User: I have an antibody Fv and its target, a reverse transcriptase zinc-binding domain-containing protein from Brassica.

Target sequence: MQTRDHLFLRCEYTQDVWNVVFSRCHPPLASFSDWSELLSWIRAAATPELKLLRKLTSQATIFHLWKQRNNLIHNHISLSPVSIFYCIDKELKNIISARKGRKYFRSLMSMWLK

Starting design: VH: EVQLVESGGGLVQPKGSLKLSCAASGFTFEDASMNWVRQAPGKGLEWVARIQPMFFAYVTYYADSVKDRFTISRDDSQSMLYLQMNNLKTEDTAMYYCVRRRSNYWGQGTSVTVSS VL: DIQMTQSPASLSASVGETVTITCRASGNIDNYLAWFQQKQGKSPQLLVYNANTLHDGVPSRFSGSGSGTQYSLKINSLQPEDFGSYYCQHNYKIPFTFGGGTKLEIK

Backbone model:
């Protein structure tokens, strides 16, 4: 099972999704080959706000990639990377709006929408 | 660096069969969605088939014009894409191109002529 | 199925002119549109993807624009090497249809 972890990070389709997402949260210098590299990138954020955004974005991206994989396999529906990004965008806006009163969350919306 | 080299084209009679191959190099083939696209002589481009990588369980798609007659397949260990063409018709006469999903990498094509 | 209507089918122009080729989709394709150039006897080559992003190495005199169902490829200051055929293709959903093509000829 561990040899398949890189498919969420490395496949050309998943990279296209990550690239659209990264434009909102300071892109990494190189693609990730495993989960520890993704975690290191999250931890390397210069501010607590950026770290939180990277964390939320990564979680939403992985979830929607998993959902799209299941949808394509079972229902044969092909969605573009930008369509997946719209789903991620909607989820993140909902998460941030629901928590707008908490520390660091007010700046997240402006960071994400820029 | 990225190369896609098609082979296996030729002259074949109607209702005959032919198998096209595409040898890929210069990228991680197993990570890519792959396509066949064709162009009849003097005509435009027509998408034929797509096969997904392992992430999407190798799911395949076909244009209606070739469905149930053509089969796209791949061998990731050899970096090869295939198109098995059965029950060929004269309207299948075309140059067949191997195309990586991003469409920025096309092979040089292999010619298929279906004629009596 | 989404059909791509490309116009014009042919176009004559002189070196140094500016030309515009259009594609209309029969349904929304959310900027999942690519433009290809095909010179006589050669494979198609990508020019623009995602409606307005130039592929690496493509001269800046090429530009793509549009949204929804209406898209355009603009070629400023035509050069001799720009003559050939041009195709659009959507990548929004299966089948990934091409436009009928535009043959750009030297006047």
């Amino acid at each position: 099972m561990q040899t398949r972890d890189h498919l969420f990070l490395r496949c050309e389709y998943t990279q296209d999704v990550w690239n659209v997402v990264f434009s909102r949260c300071h892109p990494p210098l190189a693609s990730f080959s495993d989960w520890s590299e993704l975690l290191s990138w999250i931890r390397a954020a210069a501010t607590p706000e950026l770290k939180l955004l990277r964390k939320l974005t990564s979680q939403a991206t992985i979830f929607h990639l998993w959902k799209q994989r299941n949808n394509l396999i079972h229902n044969h529906i092909s969605l573009s990377p930008v369509s997946i990004f719209y789903c991620i965008d909607k989820e993140l806006k909902n998460i941030i709006s629901a928590r707008k009163g908490r520390k660091y969350f007010r700046s997240l919306m402006s960071m994400w929408l820029k | 660096e990225v190369q896609l080299v098609e082979s296996g084209g030729g002259l074949v009679q109607p209702k005959g069969s032919l198998k096209l191959s595409c040898a890929a190099s210069g990228f991680t083939f197993e990570d890519a969605s792959m396509n066949w696209v064709r162009q009849a002589p003097g005509k435009g481009l027509e998408w034929v088939a797509r096969i997904q990588p392992m992430f999407f369980a190798y799911v395949t798609y076909y244009a209606d014009s070739v469905k149930d007659r053509f089969t796209i397949s791949r061998d990731d260990s050899q970096s090869m894409l295939y198109l098995q063409m059965n029950n060929l018709k004269t309207e299948d006469t075309a140059m067949y191109y191997c195309v990586r999903r991003r469409s920025n990498y096309w092979g040089q094509g292999t010619s298929v002529t279906v004629s009596s | 199925d989404i059909q791509m209507t490309q116009s014009p089918a042919s176009l004559s122009a002189s070196v140094g002119e500016t030309v515009t080729i259009t594609c209309r989709a029969s349904g929304n394709i959310d900027n999942y549109l690519a433009w290809f150039q095909q010179k006589q006897g050669k494979s198609p080559q990508l020019l623009v993807y995602n409606a307005n992003t130039l592929h690496d190495g493509v001269p800046s005199r090429f530009s793509g624009s549009g949204s929804g169902t209406q898209y355009s490829l603009k070629i400023n200051s035509l050069q001799p090497e720009d003559f050939g055929s041009y195709y659009c293709q959507h990548n929004y959903k299966i089948p990934f249809t091409f436009g009928g093509g535009t043959k750009l000829e030297i006047k």

How does the antibody sit?

Model: Every structure and binding verdict here is computed, not measured. Numbering is sequential along each chain; antibody residues are marked heavy or light, and all others are the target's.

The site is largely helical. In CDR-H2, heavy Phe55 and Phe56 lie against a patch including target Leu7, Phe8, Tyr13, Leu65 and Leu72. Heavy Asp31 pairs with target Arg10, while heavy Arg100 and Arg102 in CDR-H3 pair with Glu12 and Asp16. Light Tyr32 meets target Ser80, Val82 and Ser83. This is our baseline until a mutant outranks it.

User: Heavy Arg100 forms a salt bridge with target Glu12. Is R100K beneficial, detrimental or neutral?

Model: Strongly detrimental, by prediction. The mutant has no reliable pose. Lysine keeps the charge, so arginine's reach or its broad, hydrogen-bonding guanidinium group probably matters.

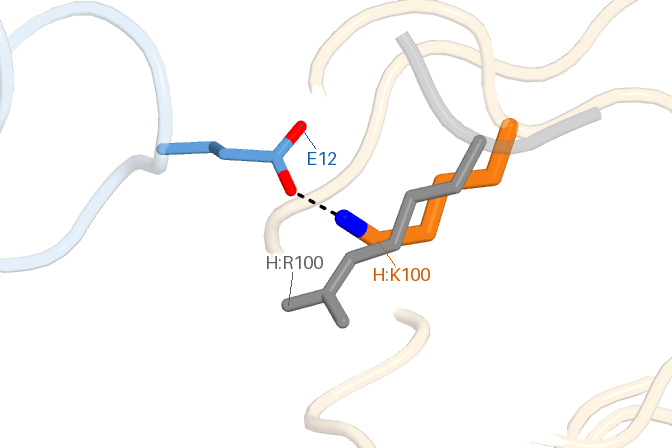
Heavy R100K by target Glu12, with the old side chain gray, the new one orange and the target blue. Throughout, dashed lines are the polar contacts of just the one model drawn; only those that persist from model to model count as bonds in the text.

User: Heavy Ala57 rests on target Ile73, and light Asn91 has no stable contact. Is binding impaired by heavy A57D with light N91R?

Model: Not at all; predicted binding is enhanced, and this becomes the baseline. Heavy Asp57 keeps Ile73 and forms salt bridges with target Arg4 and Arg69. Light Arg91 grazes Ser78, and heavy Arg102 gains a hydrogen bond to Gln15. An acid beside arginines is a plausible gain, but either mutation could be responsible.

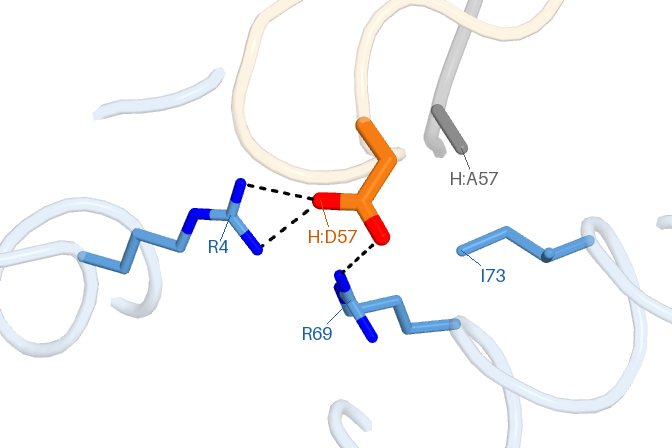
Heavy A57D with target Arg4, Arg69 and Ile73.

User: Heavy Gln52 only brushes target Leu72, as light Arg91 does Ser78. Is heavy Q52E with light R91H deleterious?

Model: Yes, deleterious in the prediction. Heavy Glu52 packs against Leu72, light His91 just reaches Ser80, and heavy Arg102 loses its bond to Gln15. The pair alone cannot tell us which mutation is costly.

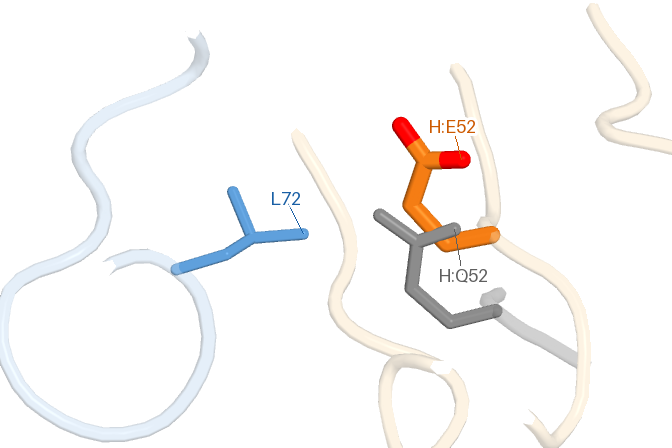
Heavy Q52E beside target Leu72.

User: Heavy Asp31 touches target Arg10, Cys11 and the Glu12 backbone. Heavy Phe55 nestles among Leu7, Phe8, Cys11, Thr14, Leu65 and Arg69. How would you label heavy D31E with F55Y?

Model: Severely detrimental, as modelled, with no trustworthy pose. A longer acid might strain the fit, or the added hydroxyl might sit badly in a mostly nonpolar pocket. The effects cannot be separated.

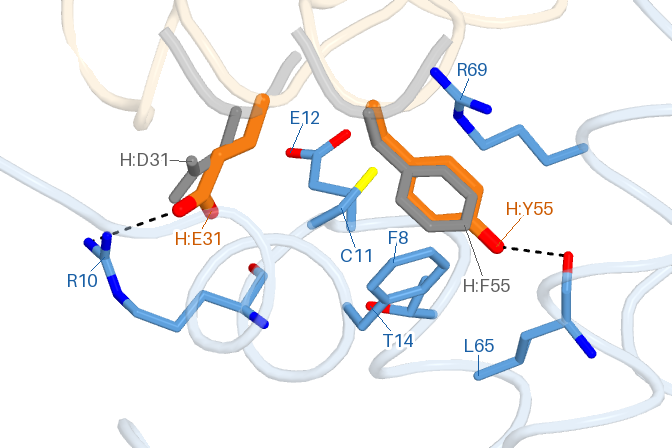
Heavy F55Y and D31E with target Phe8, Arg10, Cys11, Glu12, Thr14, Leu65 and Arg69.

User: Light Ile94 skims target His76. Does I94L impair binding?

Model: Yes, it is expected to. Light Leu94 packs against Ser78 instead. The side chains are equal in size, so isoleucine's branching near the backbone may suit this loop better.

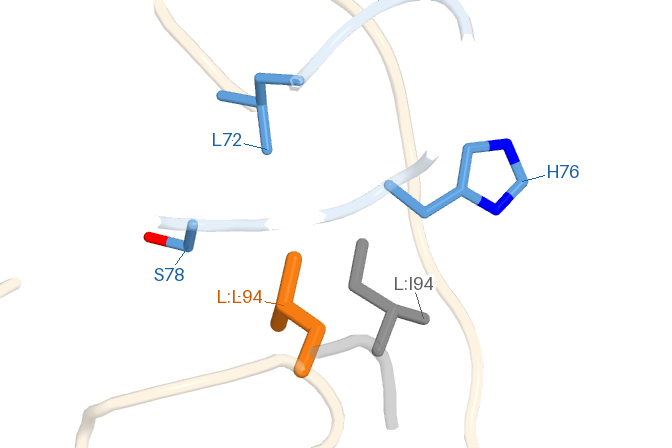
Light I94L with target Leu72, His76 and Ser78.

User: Heavy Asp31 has a salt bridge to target Arg10, along with its Cys11 and Glu12 contacts. Is D31K deleterious?

Model: Yes, the prediction is far worse, and no convincing pose emerges. A long, positive side chain beside Arg10 probably replaces attraction with repulsion, and may crowd the backbone hydrogen bond to Glu12.

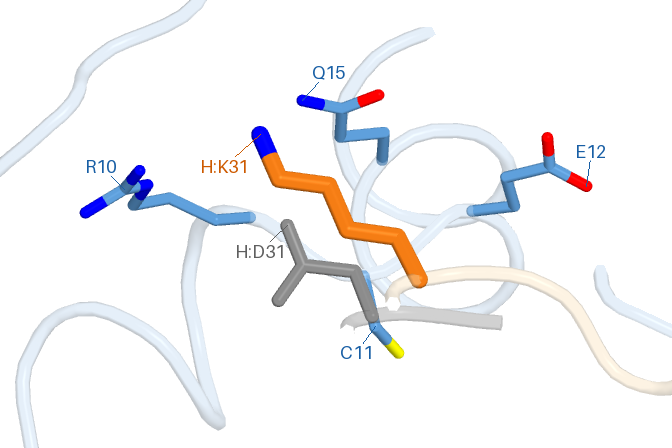
Heavy D31K with target Arg10, Cys11, Glu12 and Gln15.

User: Heavy Ala32 lightly touches target Glu12, and light Ile94 lightly touches His76. Which label fits heavy A32K with light I94E?

Model: Detrimental, by a wide predicted margin. The model cannot place this mutant with confidence. Lysine may not fit in alanine's space, even near an acid, or glutamate may disturb the light-chain loop.

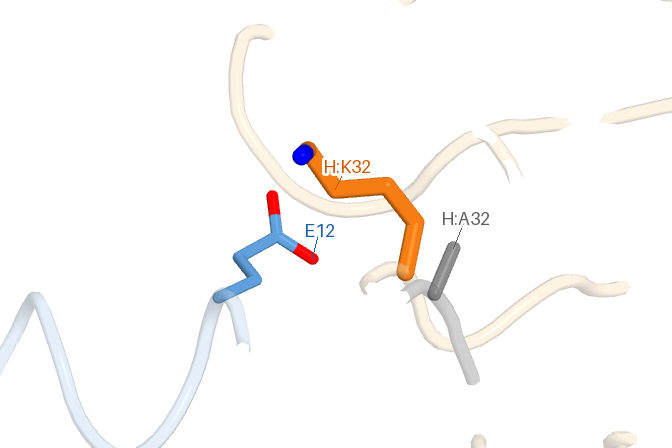
Heavy A32K near target Glu12.

User: Heavy Gln52 still just brushes target Leu72. Is binding impaired by Q52E alone?

Model: No, computed binding improves, making this the baseline. Heavy Glu52 packs against Leu72, and light Lys93 gains contact with Ile77. No new salt bridge appears, so the contacts only partly explain the gain. It does point to light R91H as the liability in the earlier pair.

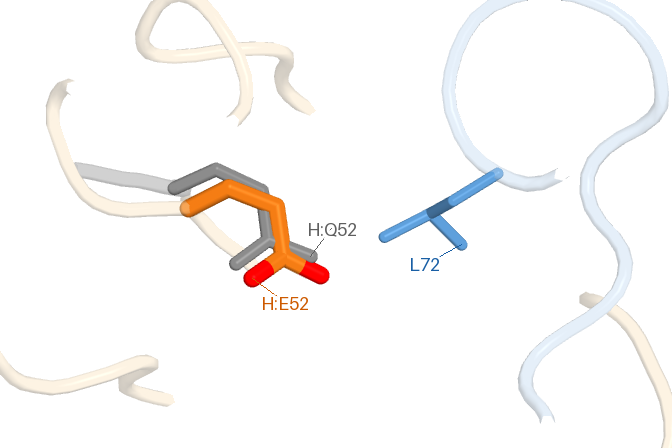
Heavy Q52E next to target Leu72.

User: Heavy Met54 lies against target Arg4 and Leu7. Light Tyr32 now touches Leu79 and hydrogen-bonds to Ser83, and light Phe96 contacts Ser78. Is heavy M54E with light Y32E and F96L deleterious?

Model: No, it is predicted to be advantageous, and all three enter the baseline. Heavy Glu54 keeps Leu7, while light Leu96 scarcely reaches Ser78. Light Glu32 packs against Leu79 and hydrogen-bonds to Ser83 and to Ser80, including its backbone. Light Asn50 also gains a bond to Ser80, and light Tyr92 meets Leu79. A carboxylate suits these serine donors, though the credit cannot be assigned to one mutation.

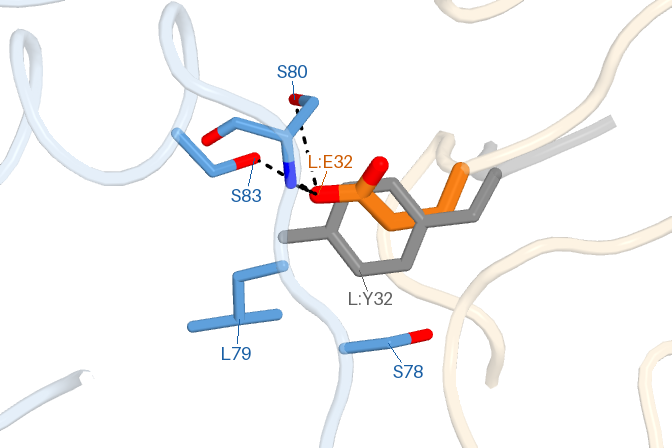
Light Y32E with target Ser78, Leu79, Ser80 and Ser83.

User: Light Arg91 now has a backbone hydrogen bond with target Ser78. Is R91M beneficial, detrimental or neutral?

Model: Detrimental, according to the prediction. Light Met91 makes only glancing contact with Ser78, and heavy Arg101 loses its packing against Tyr13. Methionine is long but lacks arginine's charged tip, which may help organize the neighboring loops.

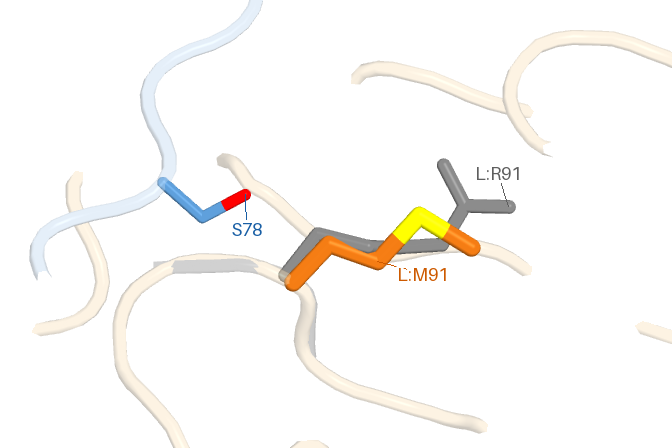
Light R91M by target Ser78.

User: Heavy Glu54 touches target Leu7. Light Tyr92 covers Ile77 and Leu79 and bonds backbone to backbone with Ser78. Do heavy E54M and light Y92S together impair binding?

Model: Yes, modelled binding is impaired. Heavy Met54 regains Arg4. Light Ser92 keeps the backbone bond but loses the packing, and light Lys93 leaves Ile77. Losing the ring is a plausible cause, although the heavy-chain reversion may contribute.

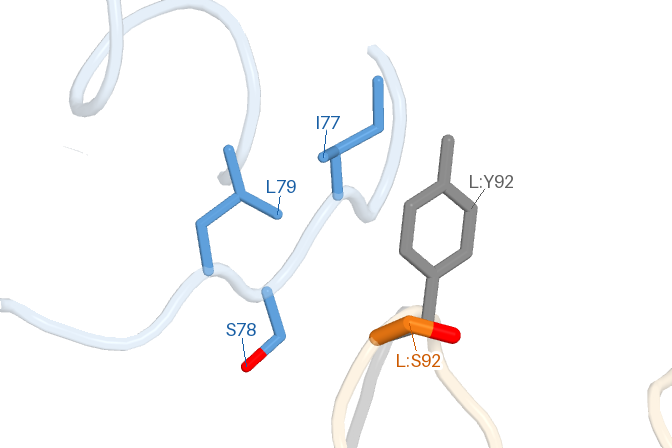
Light Y92S with target Ile77, Ser78 and Leu79.

User: Heavy Arg100 pairs with target Glu12, while heavy Arg102 bonds to the Glu12 backbone, Gln15 and Asp16. Is heavy R100L with R102Y deleterious?

Model: Yes, heavily so in the prediction. Heavy Leu100 finds no lasting contact, and heavy Tyr102 merely packs against Tyr13. Heavy Arg101 loses Tyr13, and heavy Asp31 trades its backbone bond with Glu12 for packing. Uncharged side chains probably leave this acidic patch short of partners.

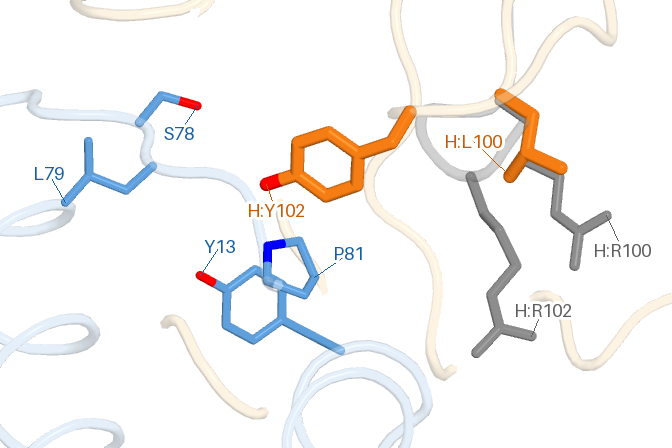
Heavy R102Y and R100L, with the old binder overlaid on the new pose, near target Tyr13, Ser78, Leu79 and Pro81.

User: Light Tyr92 spans target Ile77 and Leu79 and bonds to the Ser78 backbone. What label does Y92E get?

Model: The computed label is detrimental. As with serine, the backbone bond survives, but the packing goes, along with the contact between light Lys93 and Ile77. This single mutation suggests that the ring's nonpolar surface matters.

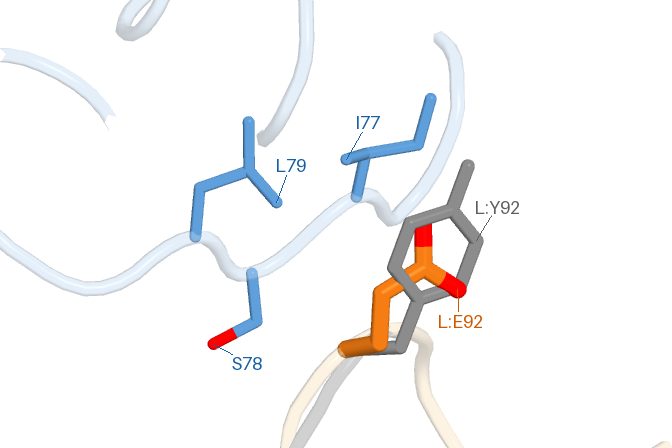
Light Y92E with target Ile77, Ser78 and Leu79.

User: Heavy Asp57 pairs with target Arg69 and touches Ile73, and heavy Arg100 pairs with Glu12. Is binding impaired by heavy D57G with R100I?

Model: Yes, predicted binding falls sharply. Heavy Gly57 hardly meets Arg69, heavy Ile100 has no persistent contact, and heavy Arg102 loses Gln15. The lost salt bridges are the likely cause. Given the lysine result, heavy position 100 might account for much of it.

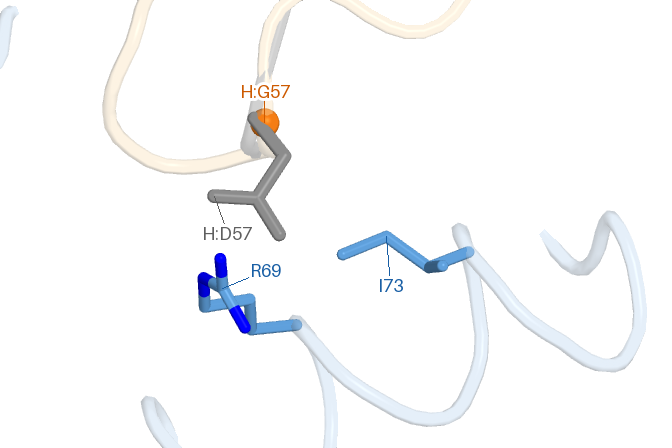
Heavy D57G with target Arg69 and Ile73.

User: Heavy Thr28 grazes target Glu12, and light Arg91 has its backbone bond with Ser78. Is heavy T28S with light R91N deleterious?

Model: Yes, it is modelled as deleterious. Heavy Ser28 loses contact. Light Asn91 still hydrogen-bonds to Ser78, but heavy Arg102 loses its bonds to Gln15 and the Glu12 backbone. Histidine and methionine at light 91 also came with lost CDR-H3 contacts, so arginine may support that loop. A cost from heavy T28S remains possible.

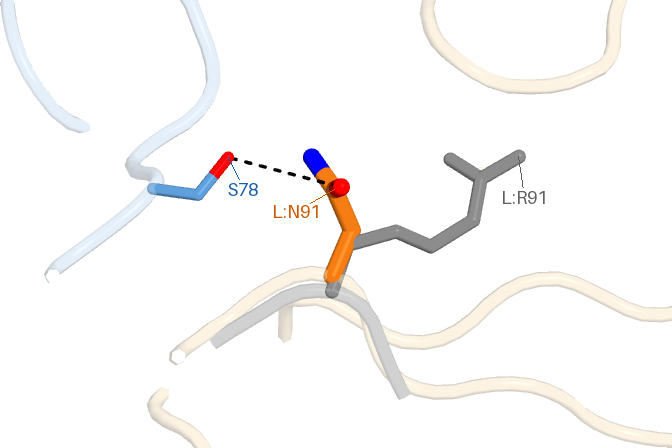
Light R91N by target Ser78.

User: Heavy Asp31 now touches target Cys11 and the Glu12 backbone. Heavy Arg101 lies on Tyr13 and pairs with Asp16, and light Asn50 bonds to Ser80. How would you label heavy D31I and R101L with light N50T?

Model: Strongly detrimental in the model. Heavy Ile31 keeps the backbone bond and packs against Arg10 and Cys11. Heavy Leu101 and light Thr50 lose steady contact, and heavy Arg102 loses its Gln15 and Glu12 hydrogen bonds. Weaker pairing with the acidic patch is a likely reason, though the mutations are confounded.

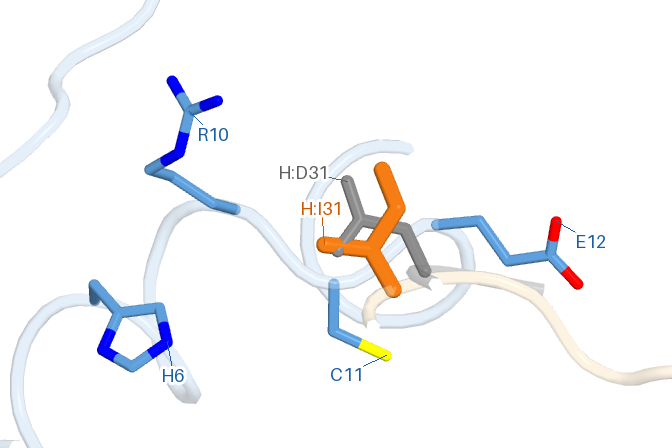
Heavy D31I with target His6, Arg10, Cys11 and Glu12.

User: Light Asn50 hydrogen-bonds to target Ser80. Does N50T alone impair binding?

Model: No, predicted binding is roughly preserved, and the baseline stays. Light Thr50 only brushes Ser80, so that bond seems dispensable. This points to the heavy-chain mutations in the previous mutant.

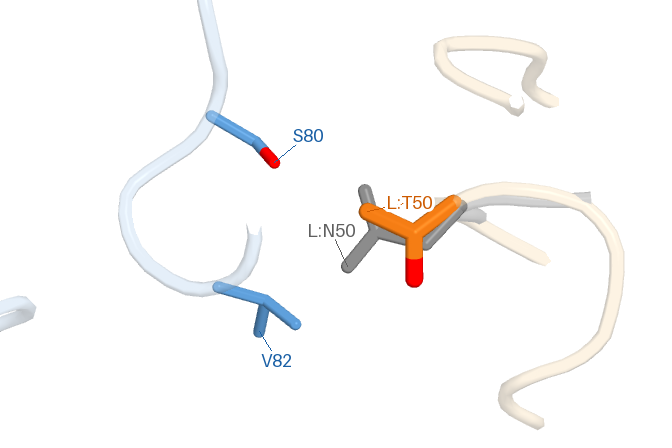
Light N50T with target Ser80 and Val82.

User: Light Glu32 packs against target Leu79 and bonds to Ser80 and Ser83. Is E32Q deleterious?

Model: Yes, it is expected to be. Light Gln32 still packs against Leu79 and Ser80, but bonds to the Ser78 backbone instead, and light Asn50 loses Ser80. New links from heavy Glu54 to Arg4 and light Asp30 to Ser83 do not compensate. With size nearly unchanged, the carboxylate is probably the better acceptor for those serines.

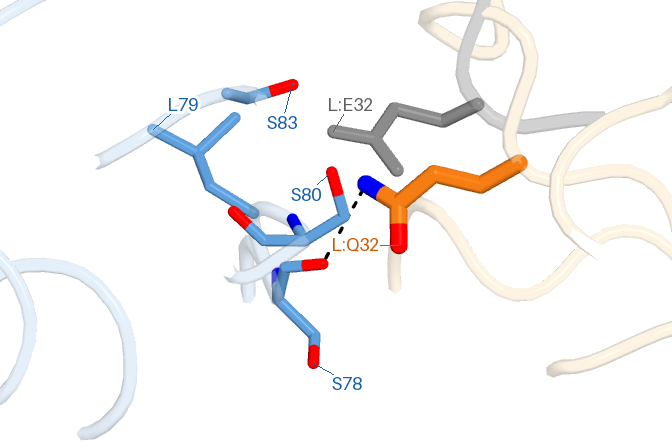
Light E32Q with target Ser78, Leu79, Ser80 and Ser83.

User: Which design comes out best?

Model: The baseline carrying heavy Q52E, M54E and A57D with light Y32E, N91R and F96L. It ranks far above the start in predicted binding, with a confidently modelled interface.

Final design: VH: EVQLVESGGGLVQPKGSLKLSCAASGFTFEDASMNWVRQAPGKGLEWVARIEPEFFDYVTYYADSVKDRFTISRDDSQSMLYLQMNNLKTEDTAMYYCVRRRSNYWGQGTSVTVSS VL: DIQMTQSPASLSASVGETVTITCRASGNIDNELAWFQQKQGKSPQLLVYNANTLHDGVPSRFSGSGSGTQYSLKINSLQPEDFGSYYCQHRYKIPLTFGGGTKLEIK

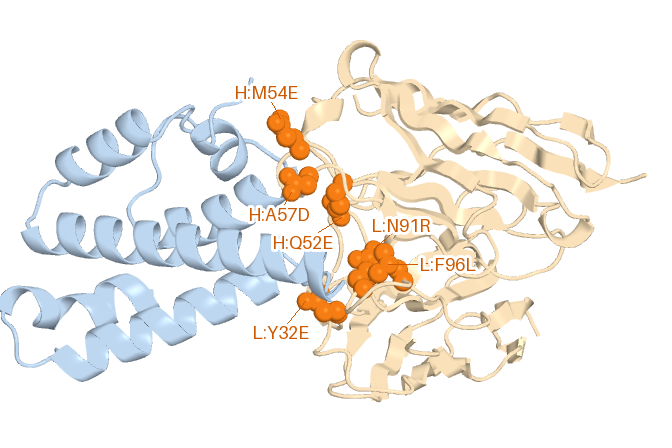
The whole final complex, with the target pale blue, the antibody pale orange and the side chains that differ from the start as orange spheres.

User: So what does this target want from a binder?

Model: The predictions favor arginines at heavy 100, 101 and 102, facing target Glu12, Gln15 and Asp16. Even lysine falls short at heavy 100; the other two change only in combinations. They also favor aspartate at heavy 31, against Cys11 and the Glu12 backbone.

Heavy Phe55 and Phe56 cover the nonpolar patch throughout the baselines, though neither is tested alone. Around them, the predictions favor glutamate at heavy 52 and, less certainly, acids at heavy 54 and at heavy 57, which pairs with target Arg69.

Along target His76 to Ser83, they favor light Glu32 for the serines, light Tyr92 over Ile77 and Leu79, light Ile94 by His76, and light Arg91, apparently as support for CDR-H3. Light 50 tolerates threonine.

By these predictions, avoid removing the CDR-H3 arginines, putting a positive charge at heavy 31, neutralizing light 32 or giving up the ring at light 92. Similar side chains are no safe substitute: lysine for arginine, leucine for isoleucine and glutamine for glutamate each lower predicted binding here.